# A nanobody against hemerythrin, one side chain at a time

Our target is hemerythrin from the Bacteroidota/Chlorobiota group, or possibly one domain of it: MSTPAPNALDVRPLPAGRKLPTALAIFEDLEAGDSFVLVDDSDPTALRTGIEAERPGGVRWVALEEGPPVWSVRVRRRLPE

Our starting binder is a nanobody of 124 residues: EVQLVESGGGLVQPGGSLRLSCAASGFLLFVFEMSWVRQAPGKGLEWIGRIDIYDTINYNPSLESLVTISRDNSKNTLYLQMNSLRAEDTATYYCARLIHHGLILNTRHGKEVWGQGTTVTVSS

The site on the target includes helical residues R18, P21, T22, A25, I26 and D29, a largely nonpolar stretch with a positive charge at one end and a negative charge at the other. Around them lie strand residues A8, L9, D10 and D34, and loop residues P6, N7, P13, L14, L30 and E31.

Every structure and outcome here comes from a computer prediction, and none has been measured. Swaps are always in the binder, and numbering runs sequentially along each chain, with no antibody scheme.

## The binder's CDR1 and CDR2 loops

We begin with Y54->F, which takes the hydroxyl off a CDR2 tyrosine. The starting nanobody cannot be placed reliably on the target, so we cannot say what any of its residues touch. Predicted affinity falls, and the placement stays uncertain. Since the ring is preserved, the hydroxyl may be contributing something.

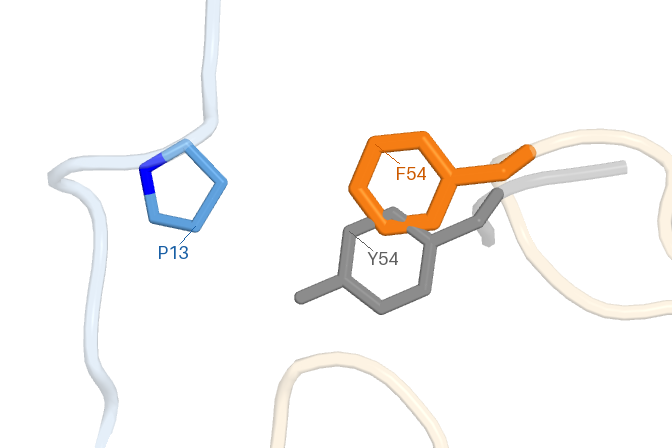
Y54->F near target P13, with the old binder laid onto the new pose, the old side chain in gray, the new one in orange and the target in blue. Here and below, any dashes link polar atoms that lie close in one sampled model; some don't hold up in repeat predictions, and the text doesn't count them.

Round two, again from the start, is L28->V, replacing a CDR1 leucine whose partners are unknown. The result is a poorer predicted binder. Valine is shorter and branches closer to the backbone, which could alter the loop, but we have no dependable contacts to check.

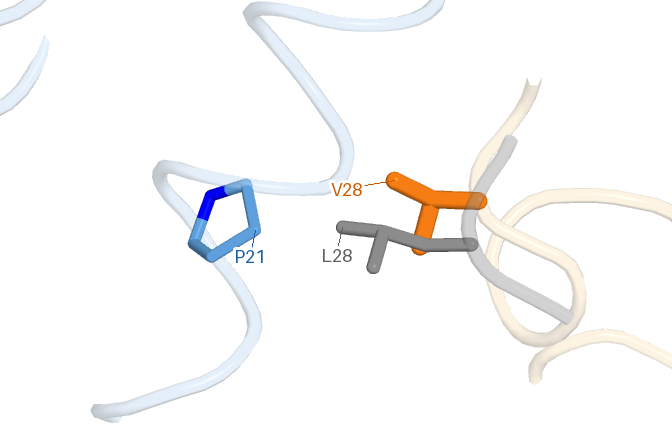
L28->V, shown with target P21.

Two positions along, F30->L exchanges an aromatic ring, also without assigned contacts, for a branched aliphatic group. Predicted affinity decreases, and the complex remains ill defined. Both side chains are hydrophobic, so perhaps the ring's size or flatness matters.

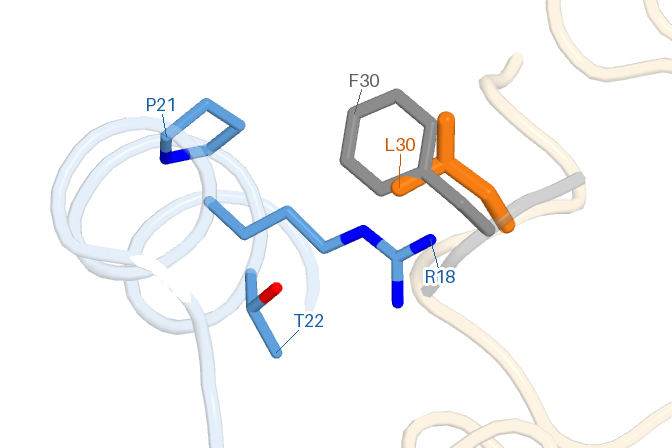
F30->L beside target R18, P21 and T22.

In round four we return to the CDR2 tyrosine with Y54->K, putting a flexible, positive chain in its place. Predicted affinity falls relative to the start, and no clear binding mode emerges. Taken with phenylalanine, this suggests that neither a ring nor a polar tip alone stands in for tyrosine.

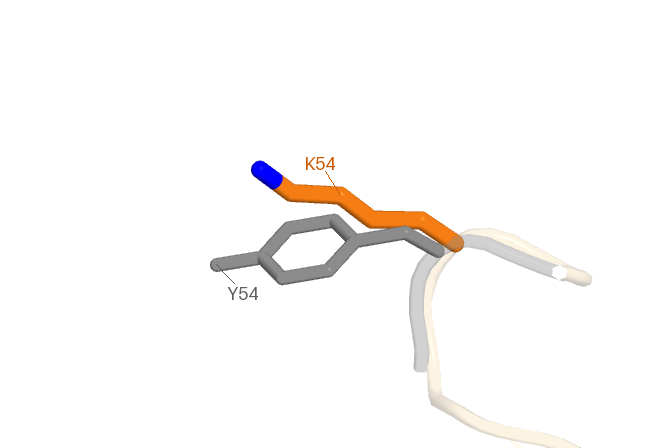
Y54->K, with the old binder superimposed on the new pose.

Next door, D55->Q turns a short acidic side chain into a longer, neutral amide. This variant is a poorer predicted binder. The negative charge may be useful, although neither version is positioned well enough to show a partner.

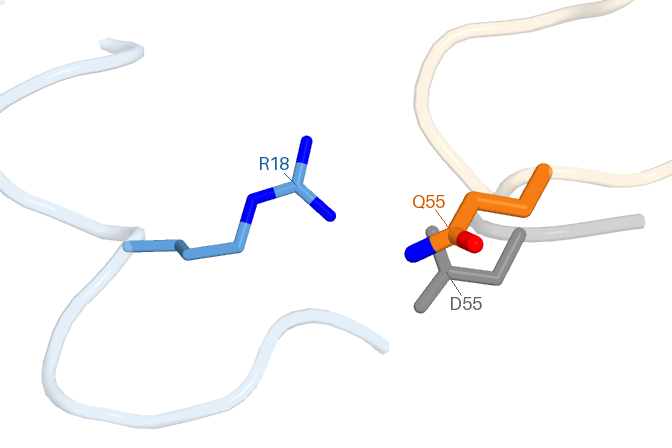
D55->Q, shown with target R18.

Round six is I53->K, which puts a charge at a hydrophobic CDR2 position of unknown contacts. We get a decrease in predicted affinity. Lysine is costly to bury, but with the docking still unsettled, that explanation is a guess.

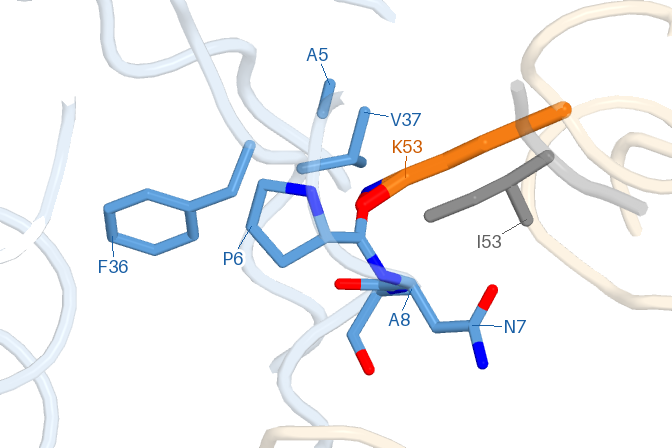
I53->K with target A5, P6, N7, A8, F36 and V37, the old binder overlaid on the new pose.

At the same isoleucine, I53->T keeps the branching in a smaller, more polar side chain. Predicted affinity falls here too, again without a trustworthy placement. Both replacements give up hydrophobic character, which may be what this position needs.

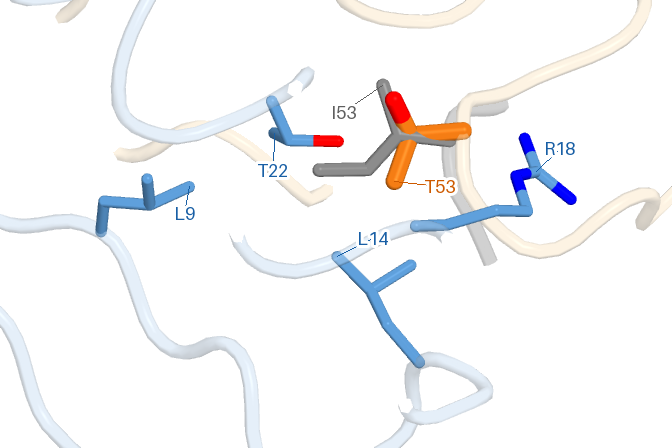
I53->T among target L9, L14, R18 and T22.

Round eight, D55->P, replaces the CDR2 aspartate with a residue that restricts the backbone. It gives a poorer predicted binder with no settled orientation, so the start remains the best design so far. Proline may strain the loop, though loss of the charge would account for both this result and the glutamine one.

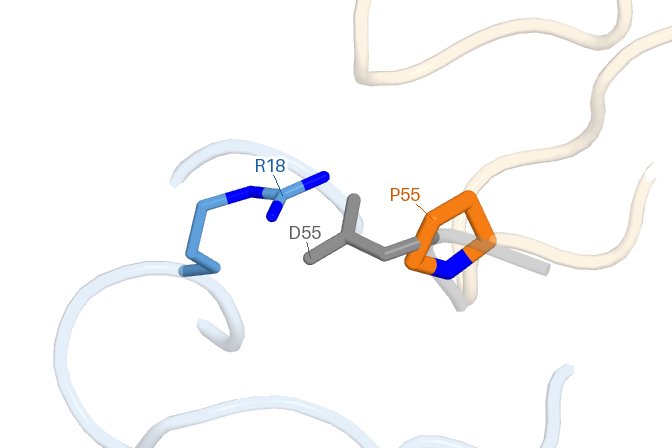
D55->P, shown with target R18.

## CDR1 and the target's helical face

Now take F32->Y, which adds a hydroxyl to a CDR1 phenylalanine whose contacts we cannot assign. Predicted affinity rises, and this becomes the best design so far. The nanobody now has a credible position on the target, with its Y32 hydrogen-bonded to target D29. Tyrosine can donate a hydrogen bond to a carboxylate where phenylalanine cannot, and that plausibly helps fix the loop against the helix.

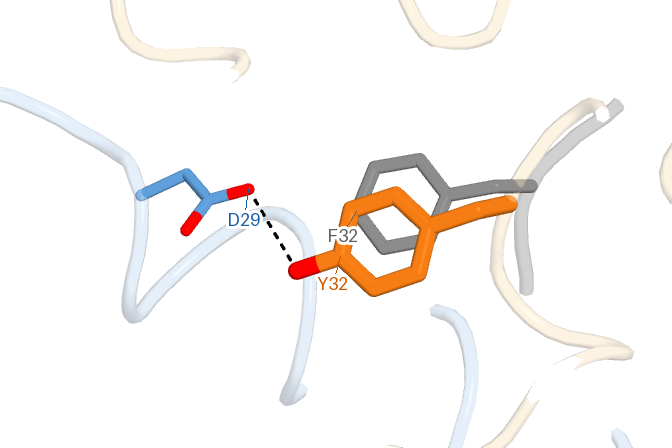
F32->Y beside target D29.

With Y32 carried forward, round ten is V31->T. The binder's valine rests against target P21, T22 and A25, and the swap replaces one of its methyl groups with a hydroxyl. Predicted affinity increases sharply, and we keep T31.

Threonine sits against the same target residues, while a hydrogen bond from the backbone of binder I53 to target R18 disappears. The contacts therefore do not explain so large a gain. One possibility is that this spot is partly exposed to water and suits a more polar side chain of valine's shape.

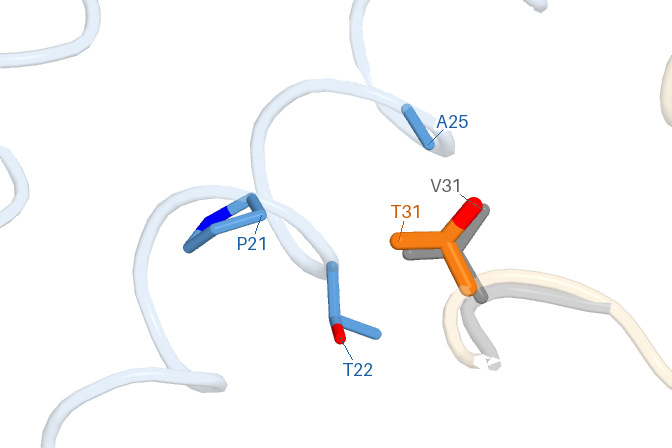
V31->T with target P21, T22 and A25.

## CDR3 and the region around target D29

Round eleven adds G110->Y to the design carrying V31->T + F32->Y. This CDR3 glycine only grazes target D29. The variant is a better predicted binder and becomes the best design so far.

Yet the new tyrosine makes no lasting contact with the target. Instead the nanobody shifts, and its H101 comes to lie against target A25 and I26. The benefit is probably indirect: replacing a flexible glycine may reshape CDR3 so that another residue reaches the nonpolar part of the helix.

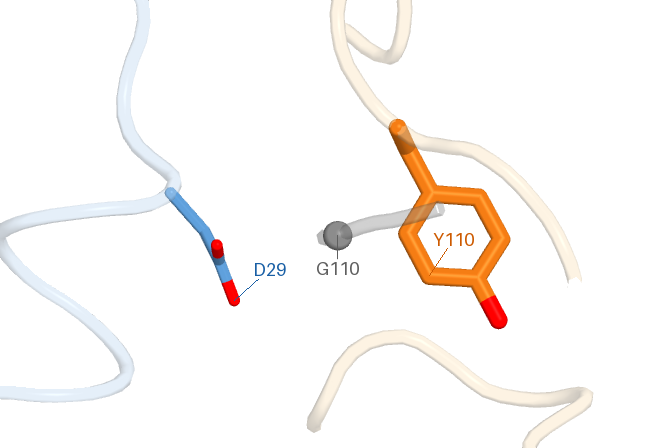
G110->Y, shown with target D29.

Staying in CDR3, H100->S shortens a histidine that both leans on target D29 and hydrogen-bonds to it. Predicted affinity is essentially unchanged, so the best design so far keeps H100. Serine has no consistent partner on the target, but the backbones of binder L105 and N106 gain hydrogen bonds to target N7. These may offset the loss, or the histidine may contribute less than its contacts suggest.

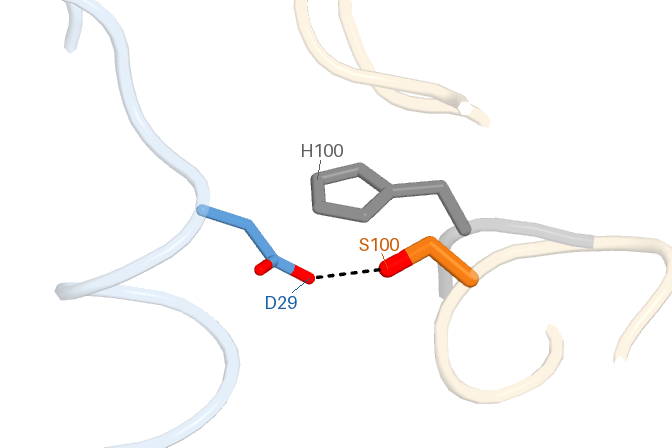
H100->S near target D29.

## Where CDR1 and CDR2 meet the target

Round thirteen is Y54->R. In the best design so far we can see what this CDR2 tyrosine does: it hydrogen-bonds to the backbone of target D10 and lies against target P13 and L14. Predicted affinity falls steeply with the swap, and the nanobody no longer has a reliable placement. Arginine can donate hydrogen bonds, but its flexible, charged chain is probably a poor substitute for a ring on a proline and a leucine.

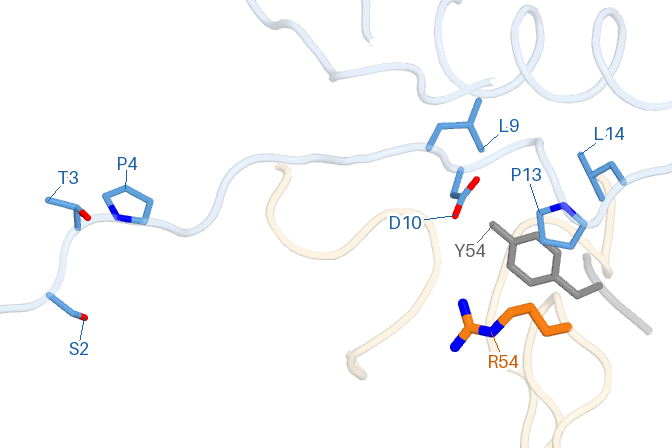
Y54->R with target S2, T3, P4, L9, D10, P13 and L14.

Back in CDR1, Y32->V replaces the tyrosine that covers target A25 and D29 and hydrogen-bonds to the latter. Predicted affinity decreases, and Y32 stays. Valine makes no persistent contact, and new packing between binder L105 and target I26 evidently does not make up the difference. Recall the phenylalanine we began with: this position seems to need both the reach of a ring and the hydroxyl at its tip.

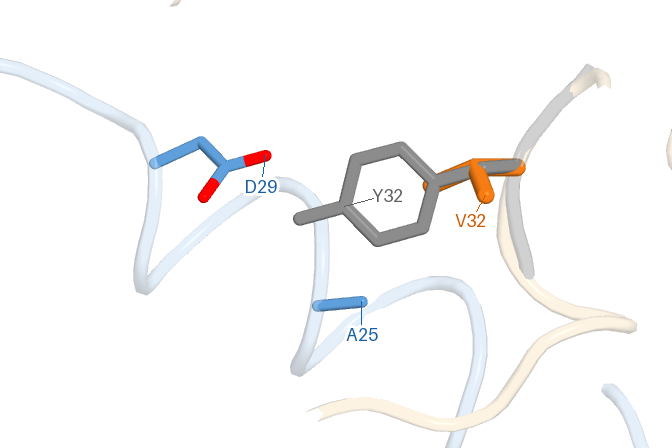
Y32->V beside target A25 and D29.

Round fifteen, Y54->L, puts a purely hydrophobic side chain where tyrosine meets target P13, L14 and the D10 backbone. This is a far poorer predicted binder, and its position on the target becomes uncertain. Phenylalanine and lysine in the starting design, and arginine and leucine here, all trail tyrosine. The likely reason is that only tyrosine combines a flat packing surface with a hydroxyl held where the target backbone can meet it.

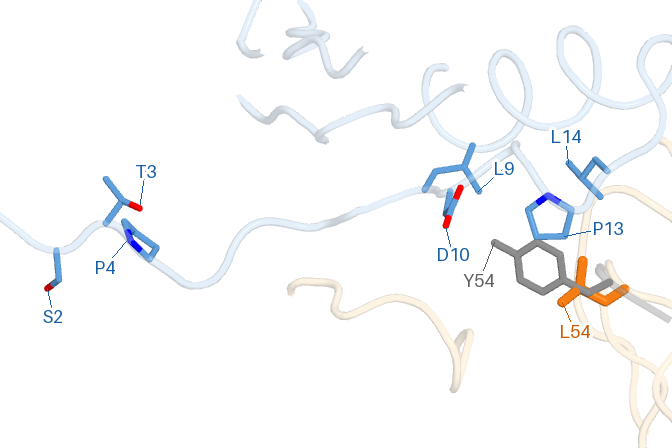
Y54->L with target S2, T3, P4, L9, D10, P13 and L14.

Now consider T31->F, which places a large ring where the binder's threonine nestles against target P21, T22 and A25. We see a large fall in predicted affinity, and the complex loses its defined arrangement. Valine and threonine both fit here, so phenylalanine probably crowds the helix and pushes CDR1 away.

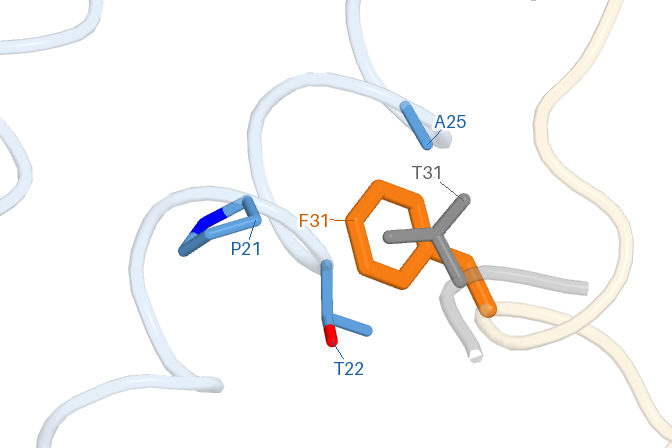
T31->F with target P21, T22 and A25.

## The interface as a whole

The best design overall carries V31->T + F32->Y + G110->Y. It is a far better predicted binder than the start, although confidence in its modelled interface is only moderate.

Here is its sequence: EVQLVESGGGLVQPGGSLRLSCAASGFLLFTYEMSWVRQAPGKGLEWIGRIDIYDTINYNPSLESLVTISRDNSKNTLYLQMNSLRAEDTATYYCARLIHHGLILNTRHYKEVWGQGTTVTVSS

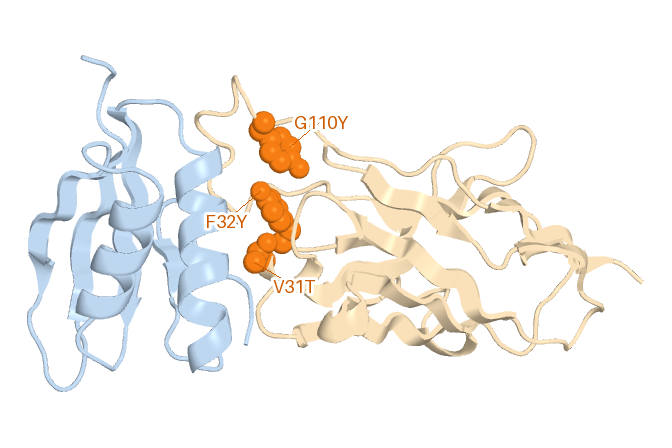
The whole final complex, with the target in pale blue, the binder in pale orange and the side chains that differ from the start as orange spheres.

So what does this target want from a binder? Along its helix, the predictions favor a small, polar threonine at binder position 31 and a tyrosine at 32 that reaches target D29. Beside them, they prefer phenylalanine to leucine at 30, against target R18 and P21.

In CDR2, they favor tyrosine at 54 for target P13, L14 and the D10 backbone, and aspartate at 55, which forms a salt bridge with target R18 in the final model. Binder framework residue R71 brings a like charge close to that arginine, a possible liability that no round tests.

In CDR3, binder H101 and L103 cover target I26, binder N106 hydrogen-bonds to target D34, and binder H109 lies along target D29, L30 and E31, though none of these is varied. The predictions accept either histidine or serine at 100 and prefer tyrosine to glycine at 110, apparently for its effect on the loop.

Above all, the predictions argue against a bulky ring at binder position 31 and against giving up the tyrosine at 54. They also disfavor losing the hydroxyl-bearing ring at 32, removing the acid at 55, making 53 polar or shortening the leucine at 28.